Shaping a nanobody against the NimR helix-turn-helix domain

A tryptophan, with its broad aromatic ring, stands out on one helix of this site, among leucines, isoleucines and glutamines. It belongs to the target, the AraC/XylS-type domain of the Escherichia coli transcriptional regulator NimR. The binder was a nanobody, and both chains are numbered sequentially rather than by an antibody scheme. All structures and binding outcomes here were computed, not measured.

Target sequence: PKIRTMVEMMAKGPVEWGALGQWAGFFAMSERNLARLIVKETGLSFRQWRQQLQLIMALQGLVKGDTVQKVAHTLGYDSTTAFITMFKKGLGQTPGRYIAR

Starting nanobody: QVQLQESGGGLVQPGGSLRLSCAASGRTFNTLAMGWFRQAPGKGREFVASIILFVGLADYTDSVKGRFTISRDNAKNTMYLQMNNLKPEDTATYYCARSNFIVNLGKSGGYSHWGQGTQVTVSS

Backbone model:
Amino acid sequence: PKIRTMVEMMAKGPVEWGALGQWAGFFAMSERNLARLIVKETGLSFRQWRQQLQLIMALQGLVKGDTVQKVAHTLGYDSTTAFITMFKKGLGQTPGRYIAR
Amino acid sequence: QVQLQESGGGLVQPGGSLRLSCAASGRTFNTLAMGWFRQAPGKGREFVASIILFVGLADYTDSVKGRFTISRDNAKNTMYLQMNNLKPEDTATYYCARSNFIVNLGKSGGYSHWGQGTQVTVSS
Repeated sequence: PKIRTMVEMMAKGPVEWGALGQWAGFFAMSERNLARLIVKETGLSFRQWRQQLQLIMALQGLVKGDTVQKVAHTLGYDSTTAFITMFKKGLGQTPGRYIAR
Repeated sequence: QVQLQESGGGLVQPGGSLRLSCAASGRTFNTLAMGWFRQAPGKGREFVASIILFVGLADYTDSVKGRFTISRDNAKNTMYLQMNNLKPEDTATYYCARSNFIVNLGKSGGYSHWGQGTQVTVSS
């Protein structure tokens, strides 16, 4: 339920999600308990799971027609190049090529 | 806790069509992606298609583009592979798989749970 809520909040719009503590505060849990819940429910560390959410948010923006630059900015990357590097490393292709198939 | 069951395989003539189904049960709420792989006798398991559930983006291996379509039915918690214009080289055991990741979906290592497979044979 909490994991599903995190995904749903990200899908509804951009929200700054930096640290485990911010999510723990939102759910009124300790960081330790939230980290354990994430591993239990997803099989991933918080860092790994957050990376998946960032990629999903990127894809949602790109599918809606947002530019690569706008998507990078929305996700908090300092440069479009840094975002492209992360995206290509994660999904195997640049954002533009990935969406074009 | 997650169980996947393929169905819909069979014998079909070249040029024919089949629709494979993959029914998921158990704890499926954290599934982010699903995929289809196939394995012919004496060969390795080959990526066929994948879909990212929240965005509906699909990917396919080149040899099936334009002929196969991956889809899902949210109400039935079921993924499908529509296979049209089947060729003898499509003969294989087809496996469905799920992942908690949306990375490495073209590789078997990107998936955490697998079905037992369904046979597709394309022969005259």

Each design was made from, and compared with, the best one so far, called the parent sequence. Substitutions always refer to the nanobody.

The first design combined I52Q in CDR2 with F101W in CDR3. The starting nanobody had no reliable placement on the target, so neither old residue had known partners. The pair was predicted to diminish binding and was dropped. The variant had no reliable placement either, leaving no contacts to explain why.

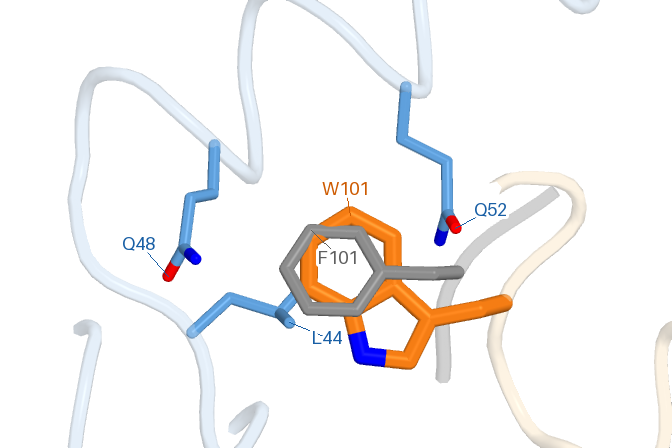
F101W near target Leu44, Gln48 and Gln52, with the old side chain in gray, the new one in orange and target residues in blue. Throughout, dashed lines are the polar contacts of just the one model drawn; the text follows the consensus of the predictions, so the two can differ.

L32I/I52Y changed two more residues without assignable contacts, in CDR1 and CDR2. Predicted binding diminished, and the starting sequence stayed. How the branched isoleucine and larger tyrosine met the target remained uncertain.

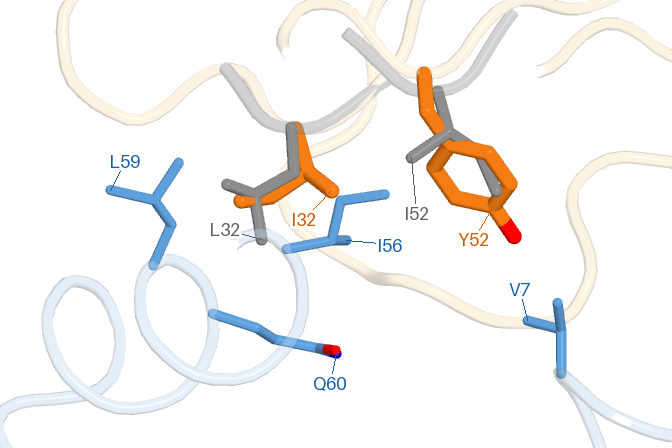
L32I/I52Y near target Val7, Ile56, Leu59 and Gln60, with the old binder laid onto the new pose.

F101L/I102V shrank two adjacent CDR3 residues, also without known partners. This was predicted to boost binding, and it became the parent sequence. A defined pose emerged: Leu101 lay against target Leu44 and Gln52, while Val102 touched target Leu55 and Ile56 and hydrogen-bonded through its backbone to Gln52. Smaller hydrophobic side chains may have let the loop approach the helix, though neither substitution could be credited alone.

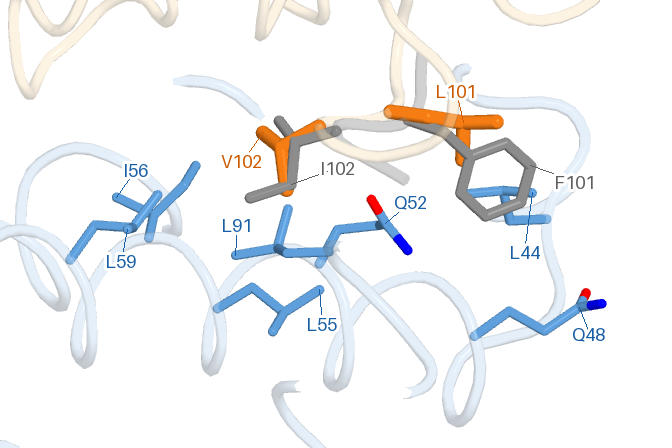
F101L/I102V beside target Leu44, Gln52, Leu55 and Ile56.

Next came N30S/V55I. In CDR1, Asn30 had hydrogen-bonded to the backbone of target Glu41, and in CDR2, Val55 had rested on target Leu59, Gln60 and Val63. The predicted boost to binding was large, and both substitutions were kept. Ser30 preserved the hydrogen bond and added contact with target Thr42. Ile55 exchanged Val63 for Ile56, and the nanobody's Leu57 settled onto Leu59 and Val63. Better coverage of this hydrophobic patch may have outweighed the losses: nanobody Phe29 left target Ile3 and Arg4, and nanobody Phe54 lost a backbone hydrogen bond to Gln60.

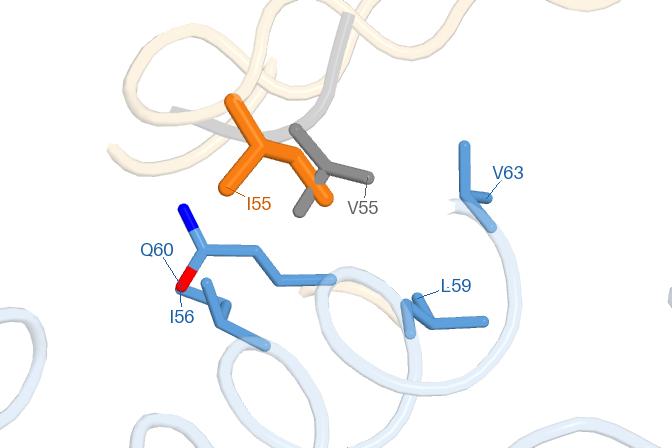
V55I among target Ile56, Leu59, Gln60 and Val63.

F29V/V102S replaced Phe29, which touched target Pro1, and Val102, which engaged target Gln52, Leu55 and Ile56. The design was predicted to diminish binding sharply and was discarded. No dependable pose remained. Serine can make the same backbone bond as valine but covers hydrophobic neighbors poorly, a plausible cause alongside the loss of the phenylalanine ring.

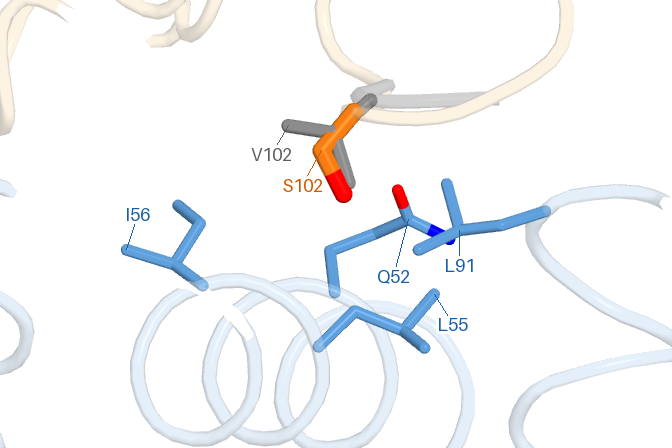
V102S near target Gln52, Leu55 and Ile56, with the variant laid onto the earlier design's pose.

In F54S/A58T, both in CDR2, the outgoing Phe54 had leaned on target Val7, Glu8 and Ala11, while Ala58 had no consistent partner. Together they were predicted to boost binding, giving a new parent sequence. Ser54 only grazed target Val7 and Ile56, and Thr58 made no lasting contact. The contacts did not explain the gain, although the loop's shape may have changed.

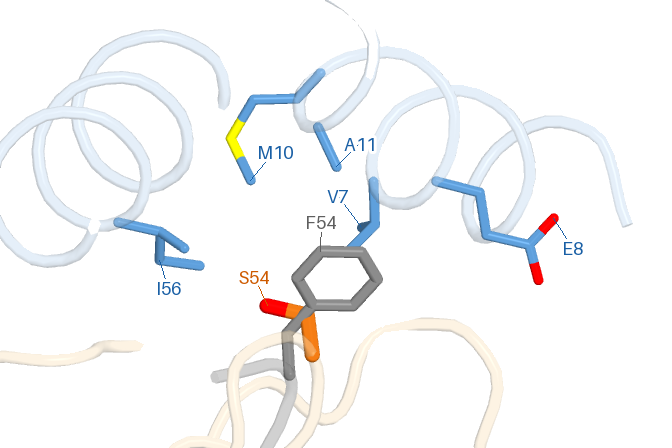
F54S near target Val7, Glu8, Ala11 and Ile56.

L32V/I55L altered two residues that shared target Ile56. Leu32 also touched the target's tryptophan, Trp49, and Gln52, while Ile55 also touched Gln60. Predicted binding diminished steeply, so the parent sequence stood. The model could no longer place the nanobody with confidence. Both substitutions kept a hydrophobic side chain, suggesting that reach or branching mattered at one or both positions.

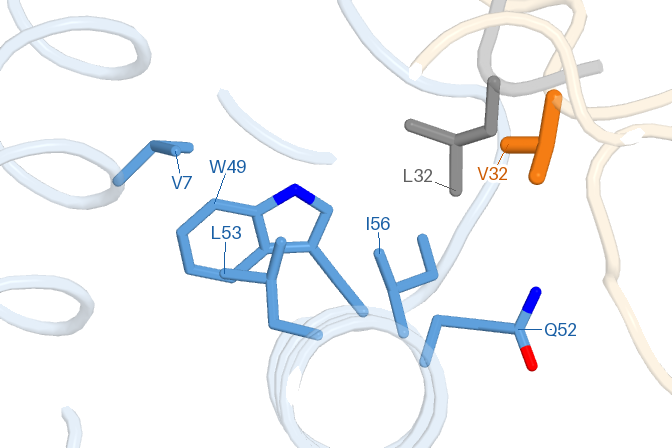
L32V near target Trp49, Gln52 and Ile56.

L32F/S54Q enlarged Leu32, set against target Trp49, Gln52 and Ile56, and Ser54, at the fringe of Val7 and Ile56. This was predicted to diminish binding greatly and was not kept. Phe32 retained all of leucine's partners and added target Leu53, and Gln54 pressed on Ile56. The extra contact may have come with crowding, from either side chain.

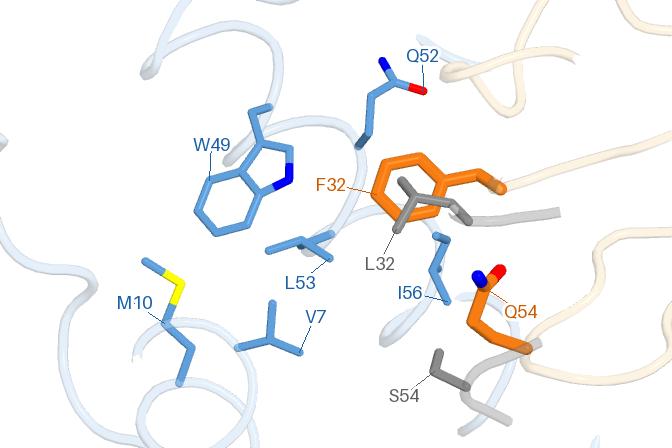
L32F/S54Q beside target Trp49, Gln52, Leu53 and Ile56.

S54G/L57V removed Ser54's side chain, with its light touch on target Val7 and Ile56, and shortened Leu57, which covered target Leu59 and Val63. Binding was predicted to diminish markedly, and the design was dropped. Gly54 had no stable partner, and Val57 merely brushed target Val63, Tyr98 and Arg101. A floppier loop or thinner packing could have been responsible.

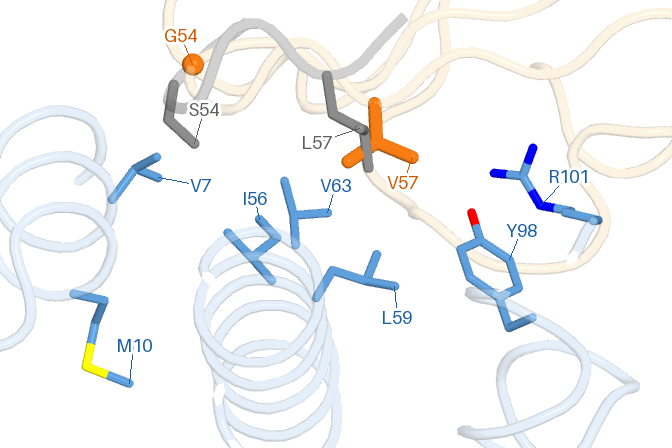
S54G/L57V near target Val7, Ile56, Leu59 and Val63.

R27I/S30R involved two CDR1 partners of target Glu41. Arg27 formed a salt bridge with it, and Ser30 bonded to its backbone while touching Thr42. The pair was predicted to diminish binding severely and was set aside. Arg30 hydrogen-bonded to the backbones of target Lys40 and Glu41, but Ile27 hardly reached Glu41, and the nanobody's Ile52 left target Ile56. The relocated arginine did not restore the salt bridge, and its bulk may have displaced the binder.

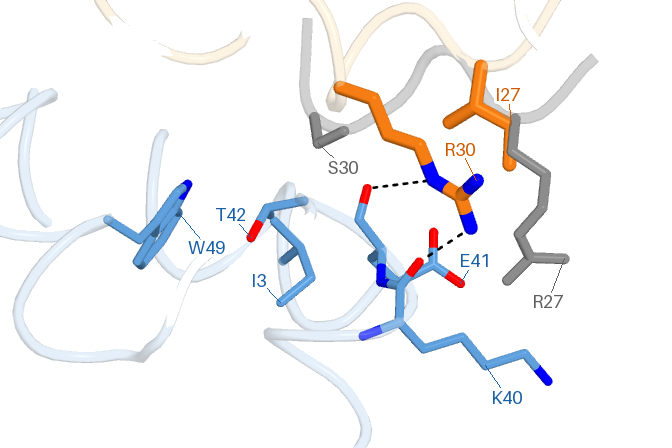
R27I/S30R around target Lys40, Glu41 and Thr42.

I52V/V103T changed Ile52, which lay on target Ile56, and CDR3's Val103, which lay on target Gly90. Predicted binding was essentially unchanged, and the parent sequence remained. Both new residues kept those partners, though nanobody Leu57 slipped off target Val63. Valine and threonine preserve the branching of the residues they replaced, which probably made them easy to accommodate.

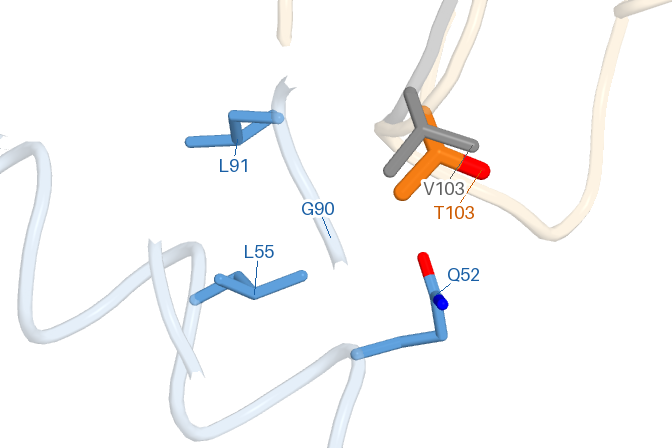
V103T beside target Leu55, Gly90 and Leu91.

S30A/L57D took the hydroxyl from Ser30, the partner of target Glu41 and Thr42, and charged the position where Leu57 met target Leu59 and Val63. The design was predicted to diminish binding substantially and went no further. Ala30 still touched Thr42 but lost the hydrogen bond. Asp57 formed a salt bridge with target Arg101 and a hydrogen bond to Tyr98, yet nanobody Leu32 left Trp49, and Ile52 and Ile55 both left target Ile56. The new polar links apparently could not make up for the lost bond and packing.

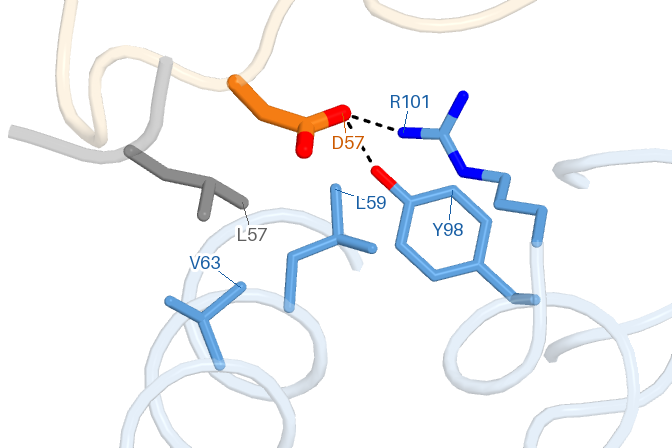
L57D near target Leu59, Val63, Tyr98 and Arg101.

L57V/V103T recombined two earlier substitutions, replacing Leu57 on target Leu59 and Val63 and Val103 on target Gly90. The prediction showed no real change in binding, so neither was adopted. Thr103 stayed on Gly90, and Val57 again only skimmed target Val63, Tyr98 and Arg101. Since the shorter side chain was tolerated here, glycine at 54 became the likelier cause of the S54G/L57V result.

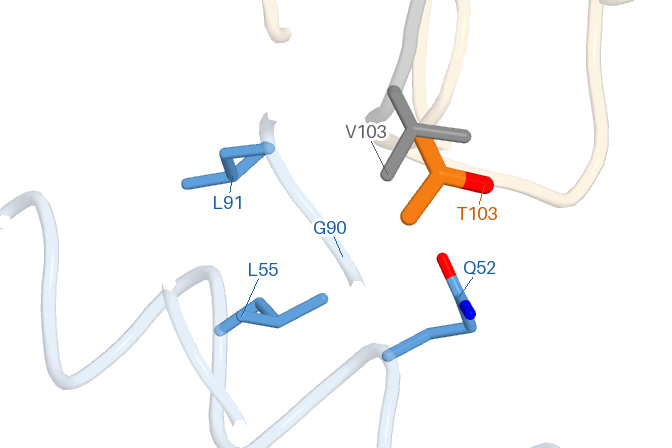
V103T, from the L57V/V103T design, beside target Gly90 and Leu91.

F29G/I55N replaced Phe29, next to target Pro1, and Ile55, on target Ile56 and Gln60. Predicted binding diminished drastically, and the parent sequence was retained. No credible pose survived. Glycine may have loosened CDR1, and polar asparagine probably suited Ile56 poorly, but their effects could not be separated.

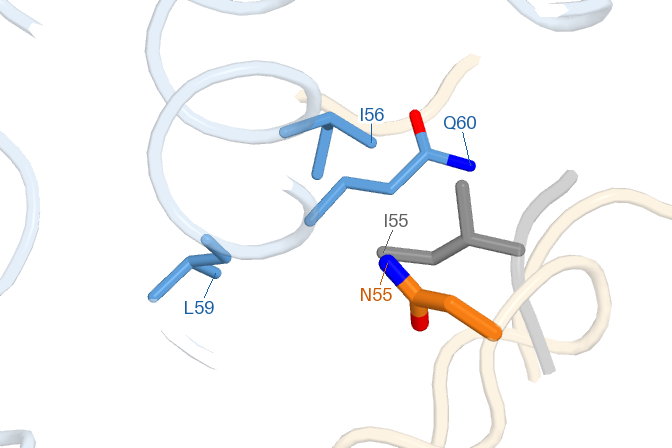
I55N near target Ile56, Leu59 and Gln60.

R27I/L101R exchanged Arg27, salt-bridged to target Glu41, and Leu101, seated on target Leu44 and Gln52. This was predicted to diminish binding and was not carried forward. Arg101 of the nanobody kept leucine's partners, perhaps through its hydrocarbon stem, and its neighbor Asn100 also reached Leu44. Ile27 had no steady partner. Both designs containing R27I lost ground, consistent with a useful salt bridge, though neither isolated it.

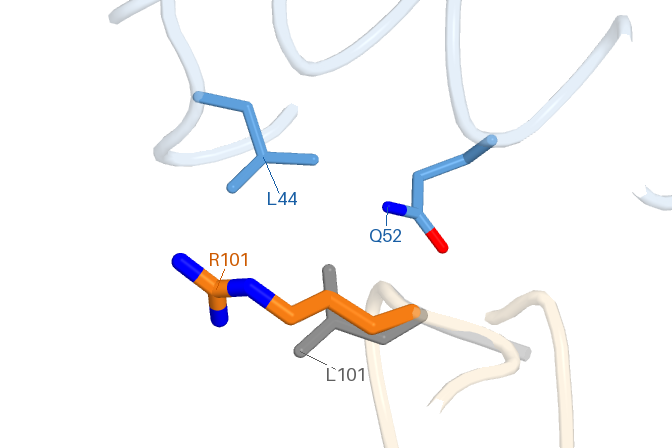
L101R against target Leu44 and Gln52.

S30R/L32M lengthened Ser30, which engaged target Glu41 and Thr42, and swapped out Leu32, which spanned target Trp49, Gln52 and Ile56. It was predicted to diminish binding strongly and was rejected. Arg30 made only glancing contact without the hydrogen bond, Met32 kept just Gln52, and nanobody Ile52 again left target Ile56. CDR1 seemed to fit less closely with these long, flexible side chains.

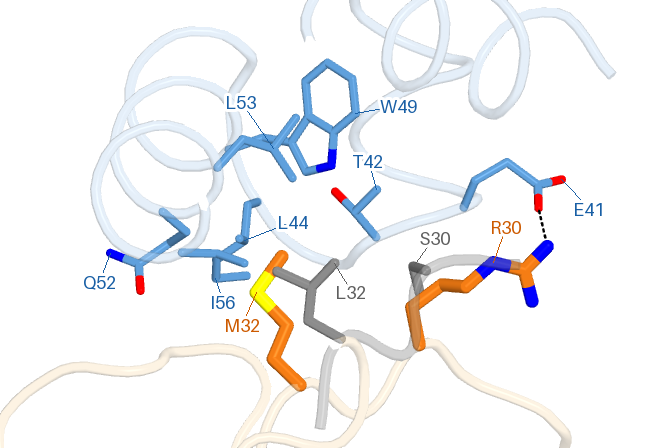
S30R/L32M near target Glu41, Thr42, Trp49, Gln52 and Ile56.

The best design overall carried F101L/I102V, N30S/V55I and F54S/A58T. It was predicted to bind far better than the start, with moderate confidence in the modeled interface.

Final nanobody: QVQLQESGGGLVQPGGSLRLSCAASGRTFSTLAMGWFRQAPGKGREFVASIILSIGLTDYTDSVKGRFTISRDNAKNTMYLQMNNLKPEDTATYYCARSNLVVNLGKSGGYSHWGQGTQVTVSS

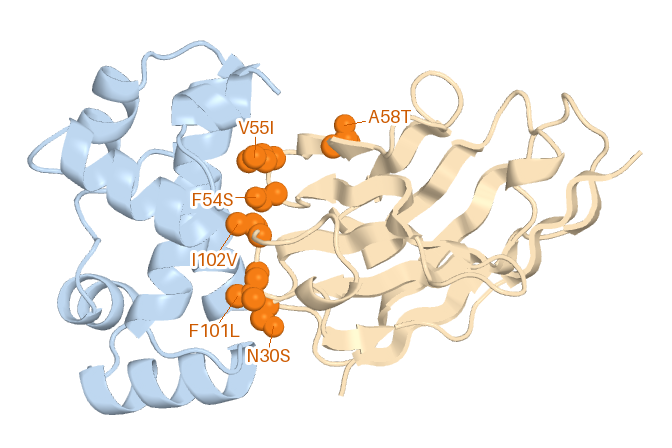
The whole final complex, with the target in pale blue, the binder in pale orange and side chains that differ from the start as orange spheres.

For this target, the predictions favored medium-sized aliphatic side chains along the helix bearing Trp49, Gln52 and Ile56. Ile56 was the hub, touched by the nanobody's Leu32, Ile52, Ile55 and Val102. Leucine was preferred at 32 and isoleucine at 55, while leucine at 101 and valine at 102 seated CDR3, with a backbone hydrogen bond to target Gln52. Binder positions 52, 57 and 103 tolerated valine, valine and threonine, respectively.

Around that core, the predictions favored arginine at binder position 27 for target Glu41, a small hydrogen-bonding serine at 30, phenylalanine at 29 and serine at 54. The nanobody's Asp59 also paired with target Arg101, and its Thr28 and Asn100 hydrogen-bonded to target Arg4 and Thr42, though none of these three was varied.

The predictions argued against reshaping binder residues 32 and 55, placing polar groups at 55 or 102, and using aspartate at 57, arginine at 30 or glycine at 29 or 54. Because substitutions always came in pairs, these preferences remain inferences about the individual positions.